# Side-chain swaps in a nanobody against an antitoxin-like protein

The target is an antitoxin Xre/MbcA/ParS-like toxin-binding domain-containing protein, possibly just one domain of it.

Target sequence: MNGQPINDQAWAAIRTEFTLPTLQQVRRRLSELMEDPEPVMRQLVRVFIDDGTFCPGFQFLPGGQLHPQVIELFGHALELDIPHNYFTLWMVTPSRALAGDRPVDHLKGDPAPLLRALESYRWR

Starting nanobody: DVQLQASGGGSVQAGGSLRLSCVASQNVSSFASVGWYRQVPGSQRERVALIIKSYIKYAGSVEGRFTISRDNAKNSIYLQMNNLKPEDSAVYYCRALKNIIYWGQGTQVTVSS

Numbering runs sequentially along each chain, without an antibody scheme. Every structure and binding effect here comes from computer prediction, not measurement.

The starting nanobody sits against a largely helical surface. Its S33 hydrogen-bonds to target E72, and its R95 forms a salt bridge there. In CDR3, L97, I100 and I101 cover target P39, V40, Q43, P68, I71 and E72. In CDR2, I52 meets target E72 and P111, Y55 meets A112 and L115, and K57 pairs with E119. Framework R47 reaches target H76 and E79. Each variant is made from, and compared with, the best design so far, called the current lead.

## Y55->M and L97->R

What do methionine in CDR2 and arginine in CDR3 do together?

Prediction: Computed binding goes down, and the pose changes. M55 trades target A112 and L115 for L80 and E119. R97 leaves P68, I71 and E72 for G75, a hydrogen bond to H76 and a salt bridge with E79. The new polar bonds apparently cannot repay the lost packing, though neither swap is isolated.

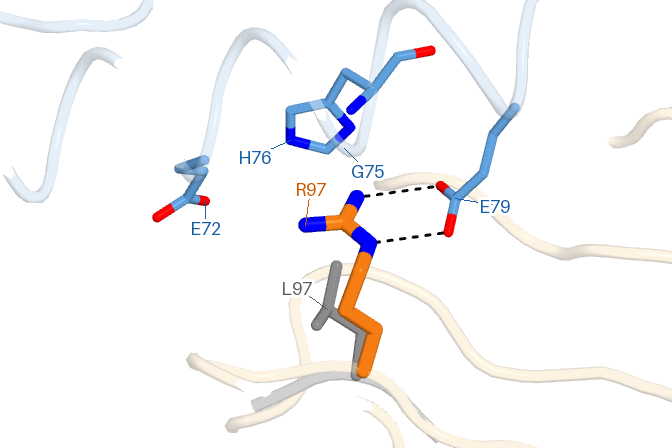
L97->R near target E72, H76 and E79, with the old binder laid onto the new pose (old side chain gray, new orange, target blue). Dashes in these pictures mark polar contacts in a single prediction; the text follows the consensus of the predictions, so the two can differ.

## K57->I

How does isoleucine compare with this CDR2 lysine?

Prediction: Predicted affinity rises, and this variant becomes the current lead. The salt bridge with target E119 gives way to contacts with P111 and L115, while binder Y55 shifts from A112 and L115 toward D110 and P111. Covering nonpolar surface is probably worth more here than an exposed ion pair.

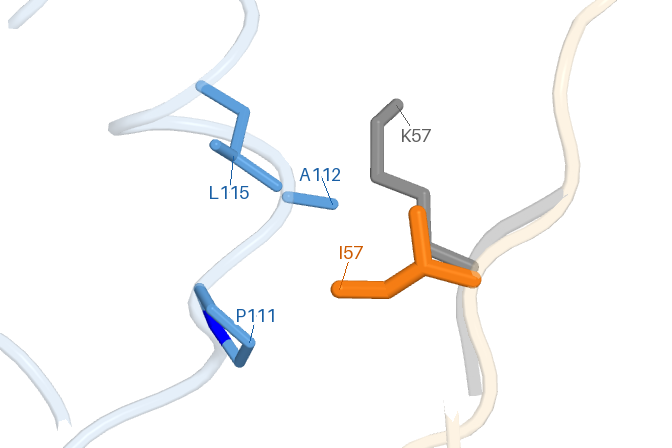
K57->I near target P111, A112 and L115, with the old binder laid onto the new pose.

## S33->A and I101->V

What follows from trimming a side chain in both CDR1 and CDR3?

Prediction: The pair is predicted to be tolerated, with no real gain, so it is not kept. A33 cannot hydrogen-bond to target E72, and V101 retains Q43 but loses I71. Neither lost contact seems essential.

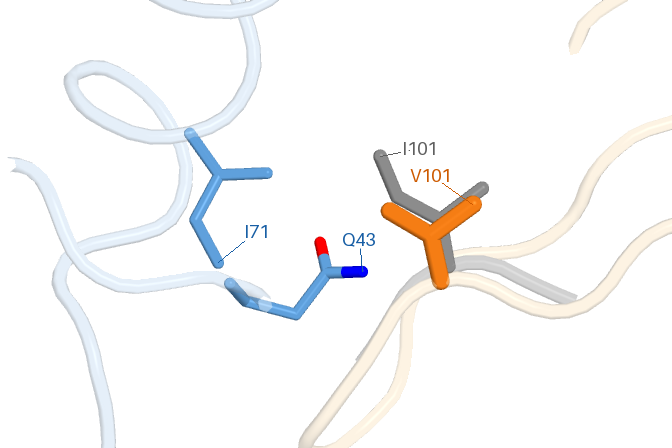
I101->V beside target Q43 and I71.

## L97->M

Does methionine behave like leucine at this CDR3 position?

Prediction: The predicted effect is negative. M97 still meets target P68 and I71 but no longer E72. Branched leucine may fill this spot better than a flexible, linear chain.

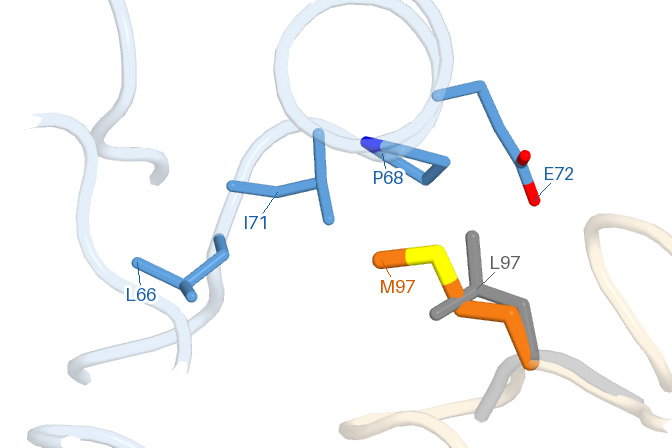
L97->M among target L66, P68, I71 and E72.

## I101->S

What happens when this CDR3 residue turns small and polar?

Prediction: Computed binding goes down. S101 hydrogen-bonds to target Q43 through side chain and backbone, but its packing with Q43 and I71 is gone, and binder I100 loses Q43 too. Since the valine variant also lacks the I71 contact and holds up, nonpolar bulk against Q43 may be what matters.

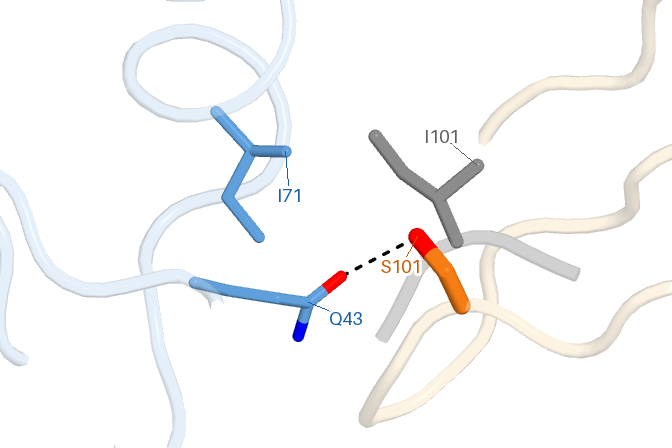
I101->S beside target Q43 and I71.

## Y55->L and I100->E

How do leucine in CDR2 and glutamate in CDR3 fare?

Prediction: The pair is predicted to be severely damaging, and the binder cannot be placed reliably. In the current lead, Y55 lies along target G109, D110 and P111, and I100 against P39, V40 and Q43. Losing the ring or putting charge on a nonpolar patch could each be responsible.

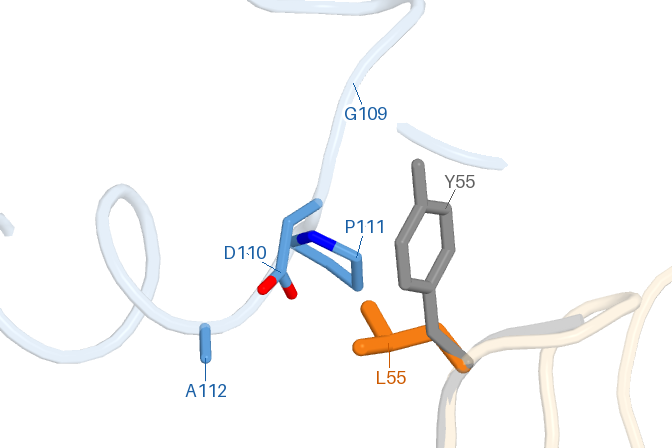
Y55->L near target G109 through A112, with the variant laid onto the earlier pose.

## I52->R

What does a long, charged side chain do at this CDR2 position?

Prediction: Predicted affinity falls sharply. R52 keeps target P111, adds Q69 and hydrogen-bonds to the G109 backbone, while binder I57 loses L115. These contacts hardly explain so large a drop; partly burying a charge may be the cost.

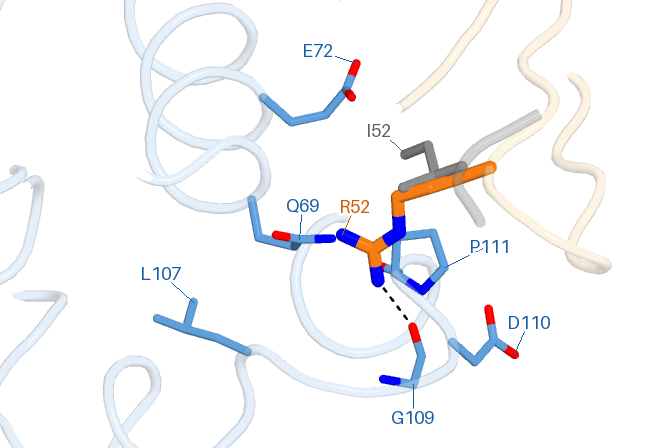
I52->R among target Q69, E72, G109 and P111.

## F31->L and I52->L

What comes of placing leucine in both CDR1 and CDR2?

Prediction: The predicted effect is positive, and both swaps enter the current lead. Where I52 meets only target P111, L52 also reaches Q69 and E72. Binder position 31 makes no lasting target contact either way. Broader packing at 52 is a plausible cause, but the swaps are not tested separately.

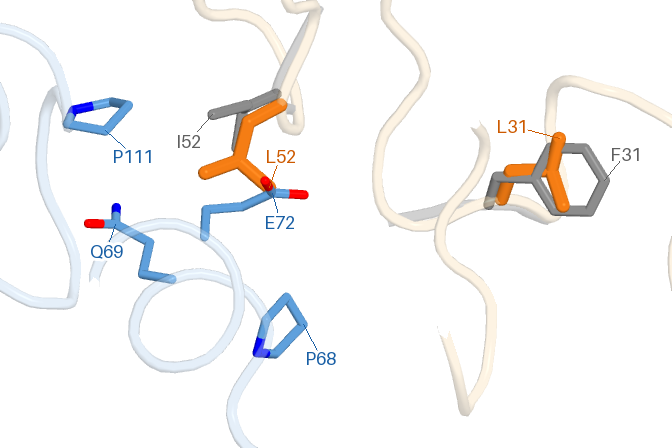
I52->L and F31->L, with target P68, Q69, E72 and P111.

## N99->I

Does a nonpolar residue matter at this point in CDR3?

Prediction: Computed binding is essentially unchanged, and N99 stays. Asparagine grazes target Q43 and I71; isoleucine brushes those plus V40 and Q65. Such glancing contacts probably bury too little to count.

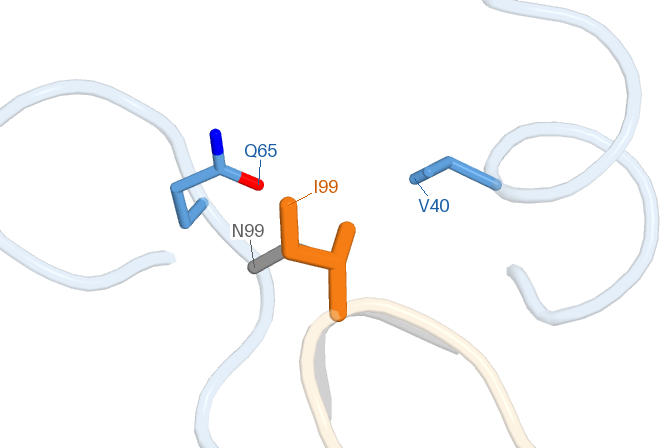
N99->I near target V40 and Q65.

## L50->S

What is the effect of serine at this CDR2 position?

Prediction: The swap is predicted to be damaging. L50 rests against target E72, whereas the shorter S50 has no stable contact. Leucine may help shelter the glutamate where it pairs with binder R95.

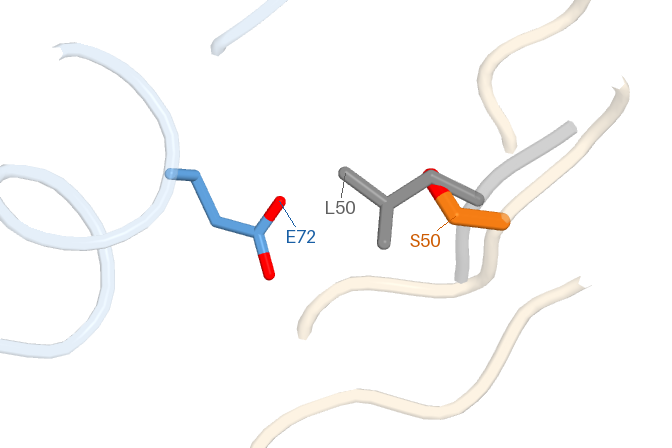
L50->S near target E72.

## Y55->W

How does a larger ring compare in CDR2?

Prediction: The predicted effect is neutral, so Y55 remains. Both rings lie along target G109, D110 and P111, suggesting that tyrosine already covers the useful surface.

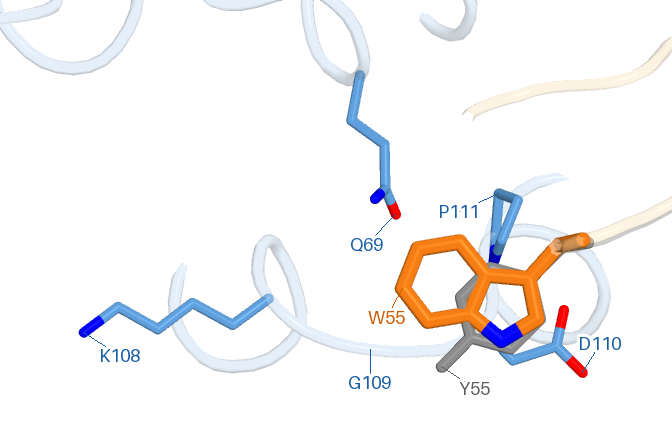
Y55->W beside target K108, G109, D110 and P111.

## L52->M and I57->E

What do methionine and glutamate do together in CDR2?

Prediction: Computed binding goes down steeply. M52 keeps leucine's contacts and adds target P68, but E57 gives up P111 and L115 and sits near the like-charged E119. Binder Q44 also loses its hydrogen bond to target D81. Repulsion and lost packing at 57 are likely causes, though methionine may contribute.

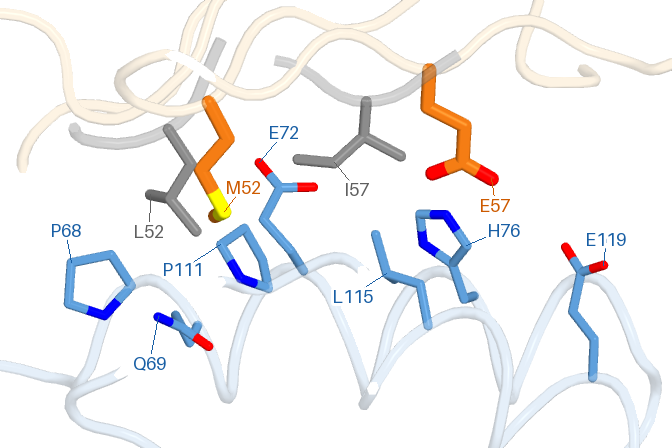
L52->M and I57->E, with target Q69, E72, P111, L115 and E119.

## R95->Y

What happens when tyrosine replaces this CDR3 arginine?

Prediction: The predicted effect is strongly negative, and no dependable binding arrangement emerges. Tyrosine cannot reproduce the salt bridge with target E72, which suggests that this charge pair anchors the interface.

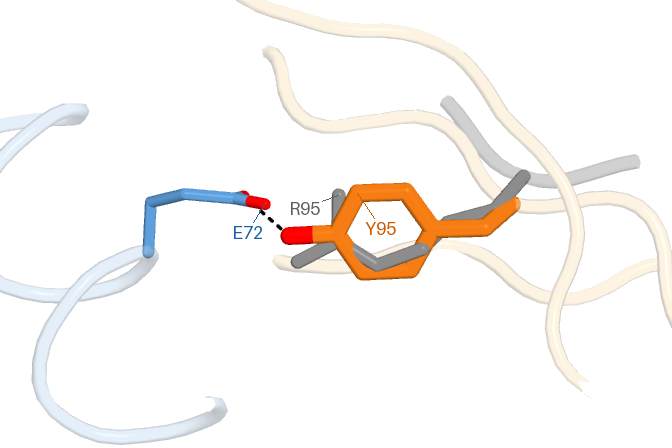
R95->Y near target E72.

## I100->L

Are isoleucine and leucine interchangeable here in CDR3?

Prediction: Predicted affinity falls. L100 retains target P39 and V40 but loses Q43. Binder Y55 loses G109, and R47 gains a salt bridge with E72 that evidently fails to compensate. The position of the side-chain branch seems to matter.

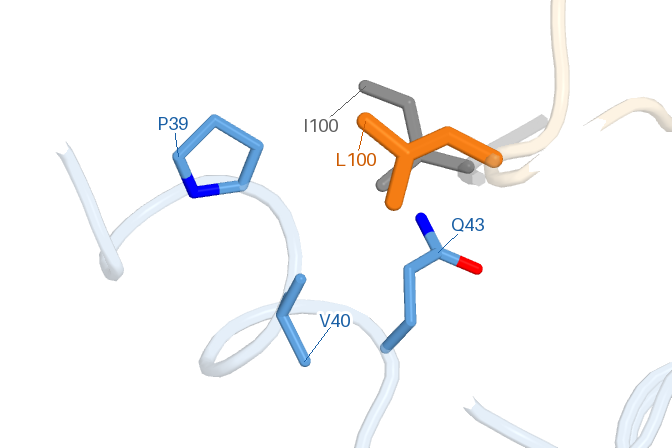
I100->L beside target P39, V40 and Q43.

## S33->L

How does leucine fare at this CDR1 position?

Prediction: The swap is predicted to be very damaging, leaving the binder's placement uncertain. Serine's hydrogen bond to target E72 is no longer possible, but the alanine variant tolerates that loss, so crowding is the likelier explanation.

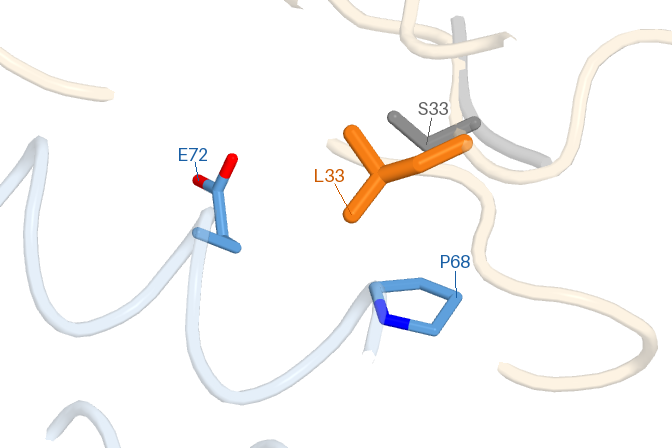
S33->L near target P68 and E72.

## S33->Q and I100->P

What follows from glutamine in CDR1 with proline in CDR3?

Prediction: Computed binding drops heavily, with no trustworthy model of the complex. Glutamine may crowd target E72 where serine fits, and proline may distort the loop that meets P39, V40 and Q43. Their effects cannot be separated.

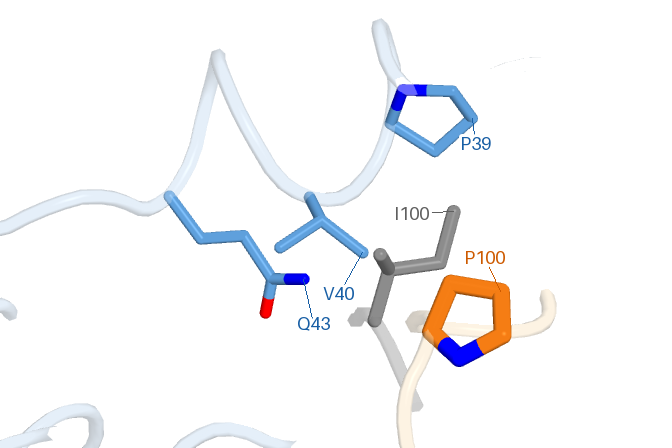
I100->P near target P39, V40 and Q43.

## L52->Y

What does an aromatic ring do at this CDR2 position?

Prediction: The swap is predicted to be advantageous and joins the current lead. Y52 keeps target Q69, E72 and P111, adds P68 and hydrogen-bonds to the Q69 backbone. Elsewhere, binder Y37 gains target E79 and I57 loses L115. The ring probably offers wider coverage and a polar bond without arginine's charge.

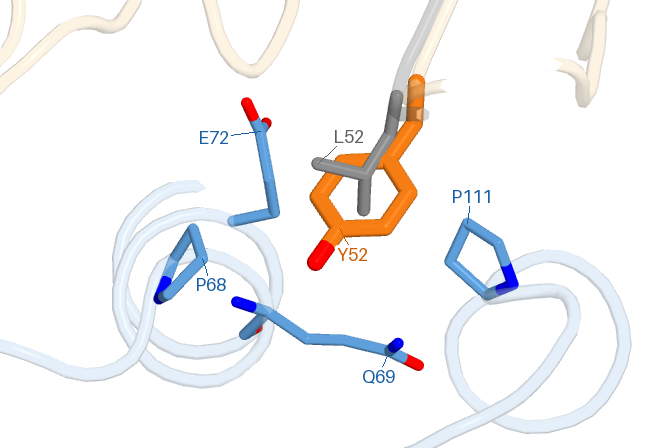
L52->Y among target P68, Q69, E72 and P111.

## What the target wants

The best design carries F31->L, I52->Y and K57->I. Its interface is modelled with confidence, and its predicted binding is far better than the start's.

Final nanobody: DVQLQASGGGSVQAGGSLRLSCVASQNVSSLASVGWYRQVPGSQRERVALIYKSYIIYAGSVEGRFTISRDNAKNSIYLQMNNLKPEDSAVYYCRALKNIIYWGQGTQVTVSS

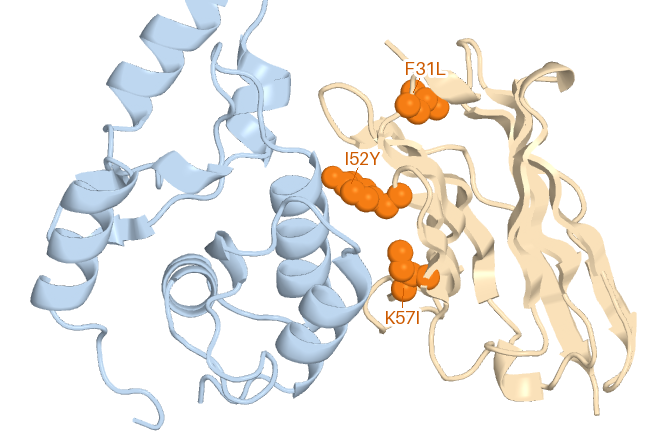
The final complex, with the target pale blue, the binder pale orange and changed side chains as orange spheres.

The predictions favor surrounding target E72 with a positive charge at binder position 95, a small residue at 33 and leucines at 50 and 97. Binder 52 does best as tyrosine, spanning the target's P68–E72 helix segment and P111. Around target G109 through A112, they favor an aromatic ring at binder 55 and isoleucine at 57. The target patch of P39, V40 and Q43 suits isoleucine at binder 100 and a branched nonpolar residue at 101. Framework Y37, Q44 and R47 add contacts but are never varied.

The predictions argue against bulk at binder 33, arginine at 52, serine at 50 or 101 and removing R95. Glutamate at 57 or 100 is also suspect, although each appears only alongside another swap. On this surface, a new hydrogen bond or salt bridge is not expected to make up for lost nonpolar packing.